# Replacements in a minibinder against an OmpA-like domain-containing protein

The target is an OmpA-like domain-containing protein from the Bacteroidota/Chlorobiota group.

Target sequence: MRIELSSHTDCRGTNSYNVGLSDRRAKSSAKYIKSKISNPERISGKGYGETKLINKCKDGVYCSEDAHQLNRRTEFTIIKMN

Starting binder sequence: EEKYIITLHRNGKLTIIDKGDKKKKKEKSLSKKKLKKLGFEYTEKNYDKVLAKIAKIILNDKEFKKFLKLFQ

Here is the predicted structure of the unmutated complex.
Amino acid sequence: MRIELSSHTDCRGTNSYNVGLSDRRAKSSAKYIKSKISNPERISGKGYGETKLINKCKDGVYCSEDAHQLNRRTEFTIIKMN
Amino acid sequence: EEKYIITLHRNGKLTIIDKGDKKKKKEKSLSKKKLKKLGFEYTEKNYDKVLAKIAKIILNDKEFKKFLKLFQ
């Protein structure tokens, strides 16, 4: 079993700024989790910035703070290996 | 083999997608009441601690099976 942490931002800010910020957050979160588990090699982290929005809140569209907060998220992708 | 995506949003919403069920790619969410039963009192300040709790649950087969049942 492997777990990939994917961190995401909302659309506000530059693309490159948001990729950098989310990547630092994902790796920091992964490092923290690794310190709390056995066999920490199973955990990795990557930031995607604003490249994977889950709603219509892209540049030029007005959205509530709540709608933006749905895009600000971390996903655990759980991959079972045979 | 089954593949899941579990998401914690910054507003505290916790969801799951079961990618192994190709016919029903339906996102399910967990209520605040059930989240509290797992010992989560979510605040934005404890976001990383909540992520760590979720990771520990996923990595323990017995606990993960219990966790998945909360979405049913």

All structures and binding outcomes here are computed predictions rather than measurements.

## I6Y

The I6Y form of the binder is predicted to grip the target less tightly than the starting design, which remains the incumbent. In the binder's first strand, either residue pairs with the backbone of target F76 and lies against F76 and I78. Binder Y4 loses side-chain contact with target I78, and binder K56 with target K36, so the larger ring may disturb the surrounding fit.

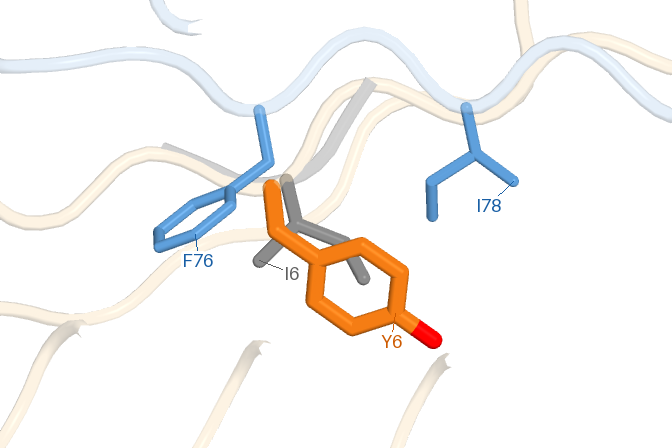
I6Y beside target F76 and I78, with the old side chain gray, the new one orange and target residues blue. Dashes in these pictures mark polar contacts in a single prediction; some don't hold up in repeat predictions, and the text doesn't count them.

## A55W/L59Q

A55W/L59Q is evaluated for its effect on binding, and the computed call is neutral. In the binder's second helix, W55 extends beyond alanine's contact with target I33 to reach I3, I37, I43 and F76. Binder Q59 only grazes target M1 and I3, whereas leucine rests against I3, I37 and R42. A gain and a loss may cancel, but neither replacement is tested alone. The incumbent stays.

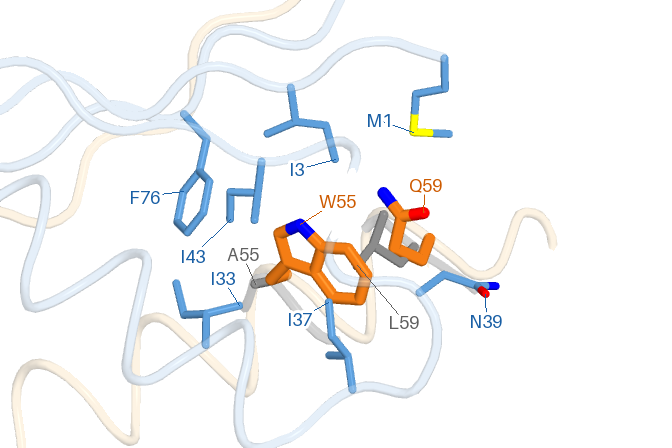
A55W/L59Q among target M1, I3, I33, I37, I43 and F76.

## H9D

Predicted affinity following H9D turns out lower, and the mutant is dropped. At the end of the binder's first strand, histidine hydrogen-bonds to the backbone of target L70 and sits against L70 and R73. The shorter aspartate makes only glancing contacts, a loss apparently not repaid by a new hydrogen bond from binder N11 to target Q69.

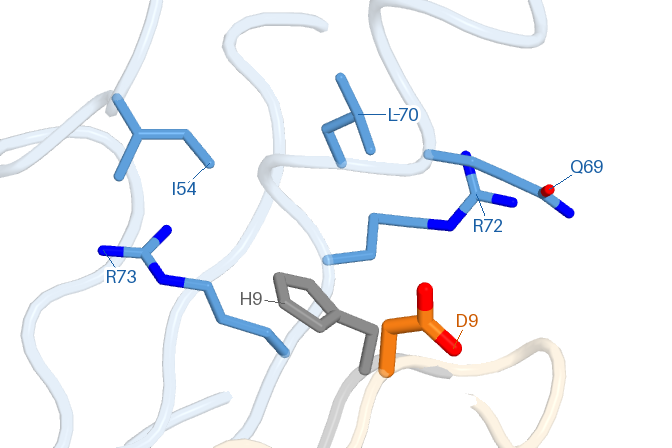
H9D near target Q69, L70, R72 and R73.

## R10S/K56Q

The R10S/K56Q mutant is expected to hold the target about as tightly as the incumbent and is not retained. Serine in the binder's loop removes a positive charge near target R25, keeps the backbone bond to target R72 and adds hydrogen bonds to Q69 and R72. Binder Q56 bonds to the backbone of target K36, a residue the lysine simply leans on. These added polar contacts bring no evident net benefit.

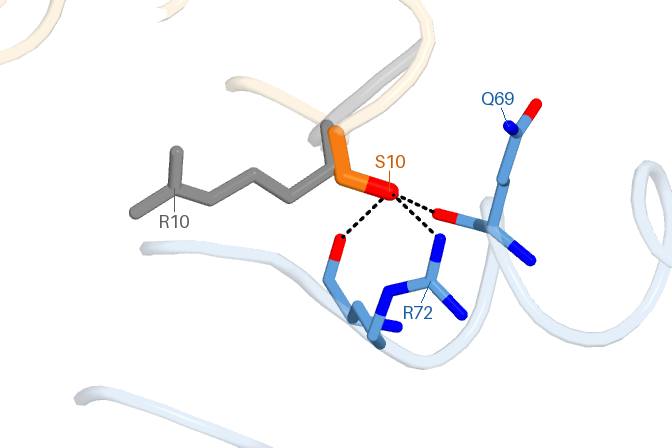
R10S with target Q69 and R72.

## Y4M/D48Y

For Y4M/D48Y, the predicted effect on binding is neutral, leaving the incumbent in place. Binder M4 preserves both backbone pairing and side-chain contact with target I78, suggesting that this strand position needs no ring. In the binder's second helix, Y48 gives up aspartate's hydrogen bond to target S29 and only brushes the surface, while binder E44 gains a bond to target Q69.

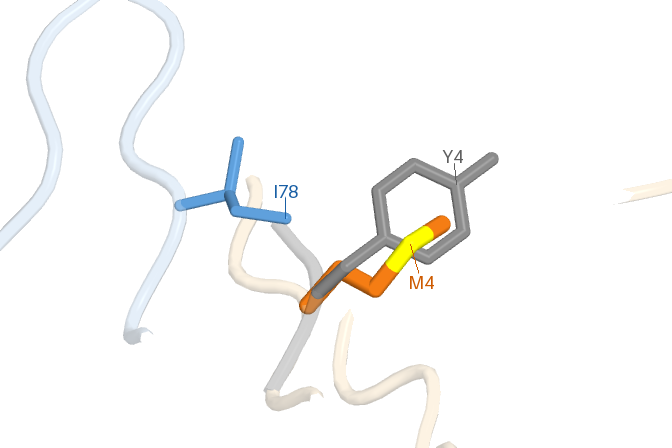
Y4M against target I78.

## L59E

Modelled affinity following L59E is higher, and this mutant becomes the incumbent. Leucine, late in the binder's second helix, contacts target I3, I37 and R42. Glutamate stays against target I37, adds S38 and hydrogen-bonds to the backbone of S38 and N39. A carboxylate suits exposed backbone NH groups in a loop, which plausibly explains the gain. Binder D48 also settles against target S29 and Y32.

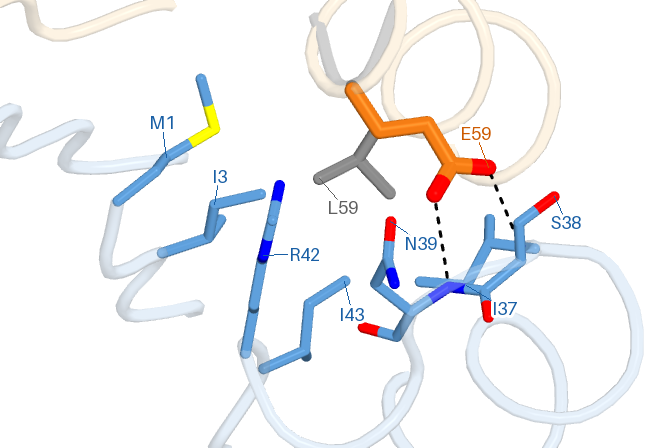
L59E amid target I3, I37, S38, N39 and R42.

## I6V/R10A

The I6V/R10A form is predicted to grip more tightly and becomes the incumbent, carrying L59E forward. Binder V6 keeps its backbone pairing with target F76 but no longer reaches I78. Binder A10 retains arginine's contacts with target R72 and adds a backbone hydrogen bond and close contact with Q69. A small side chain may let the loop sit closer, although neither replacement can be credited separately.

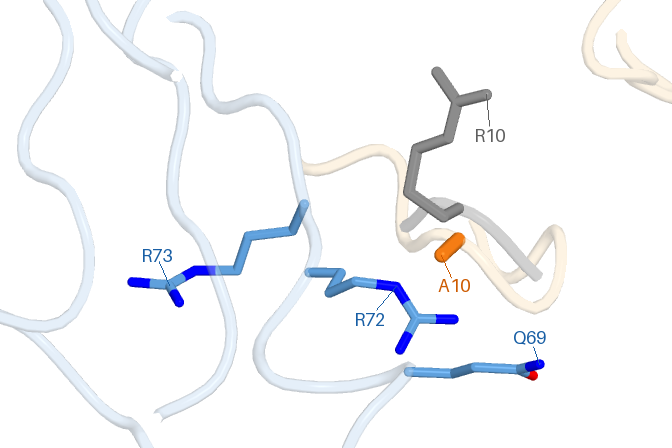
R10A beside target Q69, R72 and R73.

## K13L

The computed call on K13L is neutral, so the incumbent stands. In the binder's second strand, lysine and leucine alike only skim target L70. The position is probably too peripheral for a hydrophobic side chain to bury much surface.

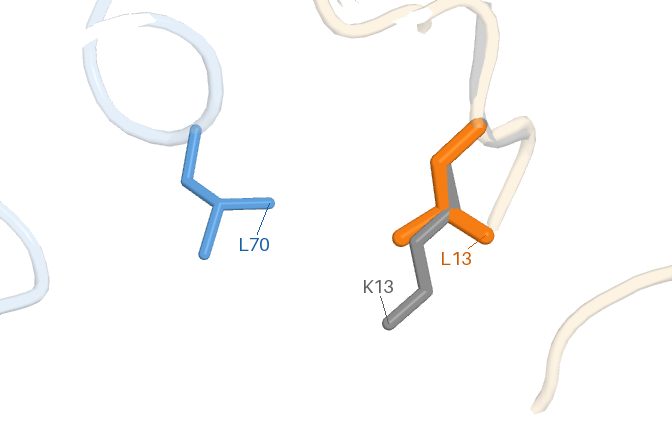
K13L near target L70.

## E2R/L8F

Predicted affinity after E2R/L8F comes out lower, and the pair is discarded. These binder strand positions keep their backbone bonds to target K80 and T74, respectively, and the new ring meets target F76. However, binder Y4 loses side-chain contact with target I78, and binder D48 loses its hold on target S29. The added bulk may unsettle the interface, but the charge reversal could also contribute.

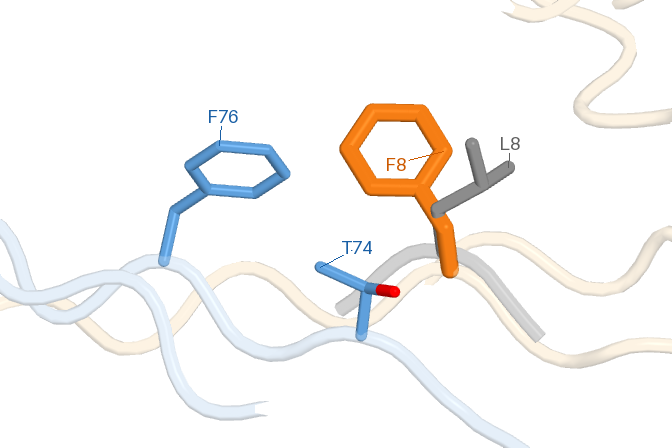
L8F with target T74 and F76.

## E2P/K49E

The E2P/K49E binder is modelled as gripping less tightly, and the incumbent is kept. Proline has no backbone NH, and binder P2 loses the pairing with target K80, lying against T77 instead. Binder K3 now pairs with target I78, suggesting a slipped strand end. Helical binder E49 meets target Y32 more fully than lysine does, and its share in the result is unresolved.

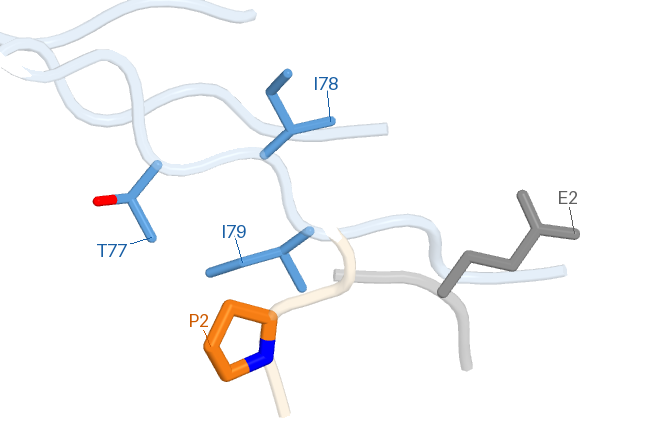
E2P near target T77, I78 and I79, with the old binder overlaid on the new pose.

## H9E

H9E is assessed for binding, and the prediction is unfavorable, so histidine stays. Glutamate loses the hydrogen bond to target L70 and the close fit against L70 and R73, while binder A10 loses its backbone bond to target Q69. Both acidic replacements fare poorly despite the nearby target R73, suggesting that histidine's ring and hydrogen-bond donor matter more than an opposite charge.

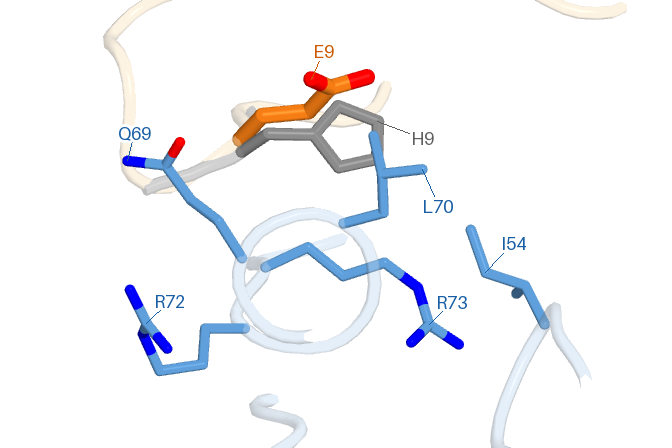
H9E beside target Q69, L70, R72 and R73.

## I54D/I58F

Computed affinity following I54D/I58F is far lower, and the mutant is rejected. In the incumbent's second helix, both isoleucines cover target F76, with binder I58 also reaching target I3 and I78. The pose now shifts: binder D54 forms a salt bridge with target R25 and a hydrogen bond with T74, while binder F58 retains only target F76. The polar gains apparently cannot replace the hydrophobic fit, though the replacements are not tested separately.

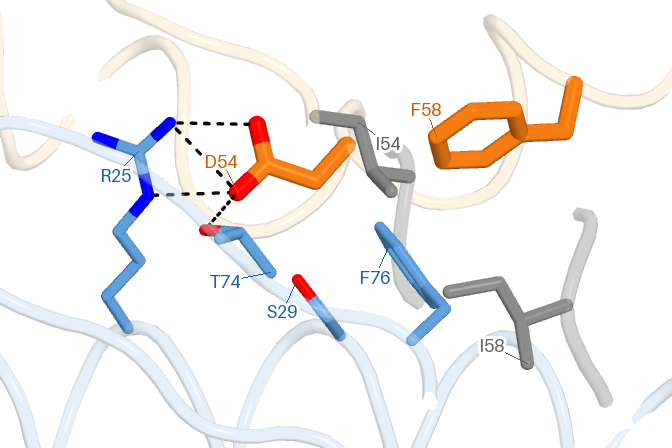
I54D/I58F with target R25, S29, T74 and F76, the old binder superimposed on the new pose.

## N11Y

The N11Y form is expected to hold the target less tightly and is set aside. Tyrosine in the binder's loop keeps asparagine's contact with target Q69 and adds L70, but neighboring binder A10 loses both its backbone bond and its close contact with target Q69. The ring may gain its place at the expense of the loop's seating.

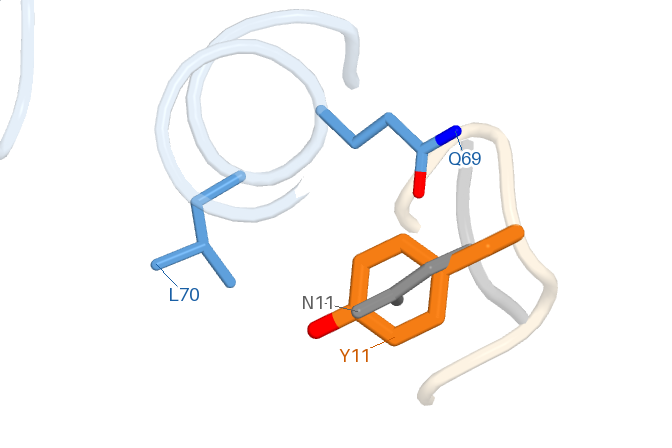
N11Y against target Q69 and L70.

## E59H

For E59H, the predicted verdict on binding is unfavorable, and glutamate is retained. Histidine touches target I37 and N39 but lacks the hydrogen bonds to S38 and N39. Binder D48 also loses contact with target S29 and Y32. This supports the inference that the target loop prefers a carboxylate to a side chain that merely fills space.

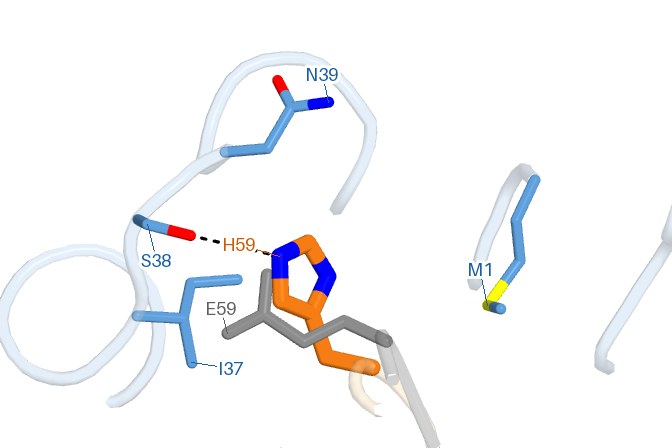
E59H near target I37, S38 and N39.

## E1S/Y47E

Predicted affinity following E1S/Y47E is essentially unchanged, and the incumbent remains. At the binder's N terminus, serine loosens the contact with target M81. In the second helix, binder E47 hydrogen-bonds to target T74 as tyrosine does and turns the contact with target R25 into a salt bridge. Either side chain may therefore serve this polar patch.

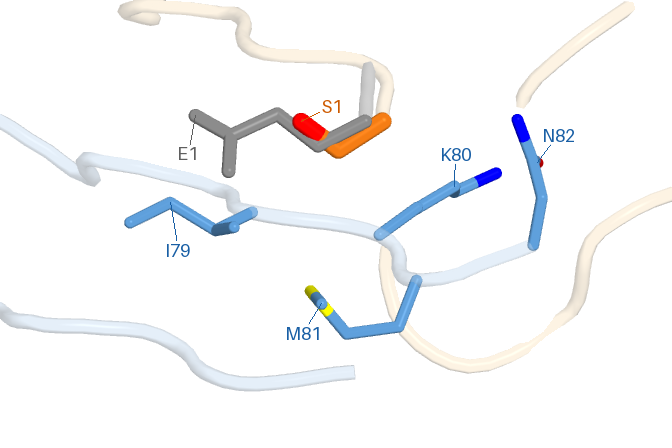
E1S beside target K80, M81 and N82.

## A10L

The A10L mutant is predicted to grip less tightly and is not adopted. Leucine keeps the binder loop's contacts with target R72 but loses those with Q69, including the backbone bond. That bond appears with alanine and serine and is absent with arginine and leucine, suggesting a size limit. The neutral R10S/K56Q result cautions that forming it does not guarantee a gain.

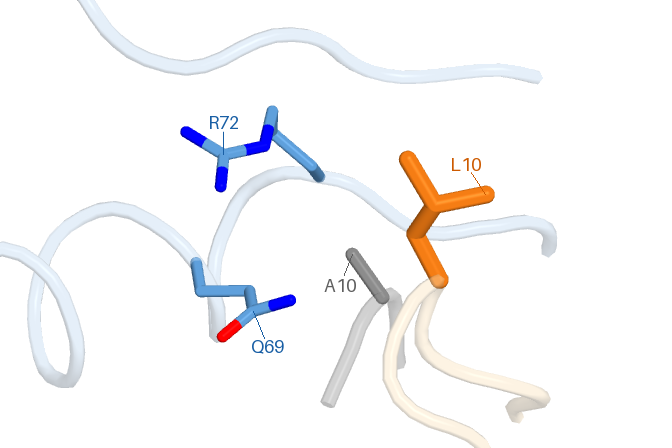
A10L with target Q69 and R72.

## I6V/R10A/L59E

The best design overall carries I6V/R10A/L59E. It is predicted to bind far better than the starting design, with a confidently modelled interface.

Final binder sequence: EEKYIVTLHANGKLTIIDKGDKKKKKEKSLSKKKLKKLGFEYTEKNYDKVLAKIAKIIENDKEFKKFLKLFQ

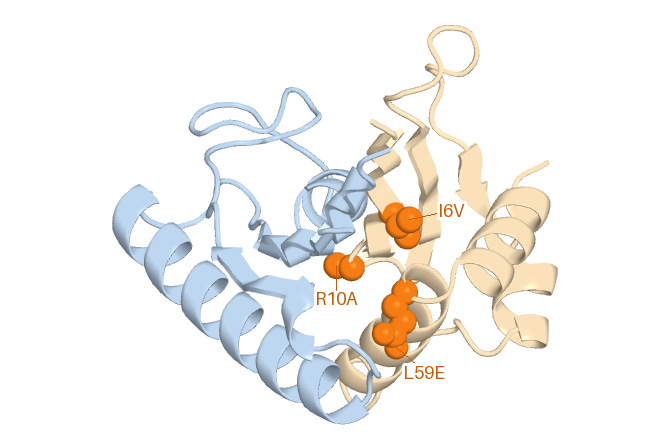
The final complex, with the target pale blue, the binder pale orange and the I6V/R10A/L59E side chains as orange spheres.

The predictions favor a binder strand whose positions 2, 4, 6 and 8 pair with the backbone of target K80, I78, F76 and T74. Beyond these, they favor histidine at binder position 9, against target L70 and R73, and a small residue at position 10, against target Q69 and R72. Along the second helix, they favor aliphatic binder residues L51, I54, A55 and I58 over the hydrophobic patch around target F76. Polar contacts flank this core, with binder E59 bonding to target S38 and N39, and binder E44, Y47 and D48 engaging target R25, T74 and S29.

The predictions disfavor acidic residues at binder position 9, histidine in place of E59, and added bulk at positions 6, 10 and 11. With less certainty, because the replacements come in pairs, they also disfavor proline at position 2, charge at 54 and aromatic rings at 8 and 58.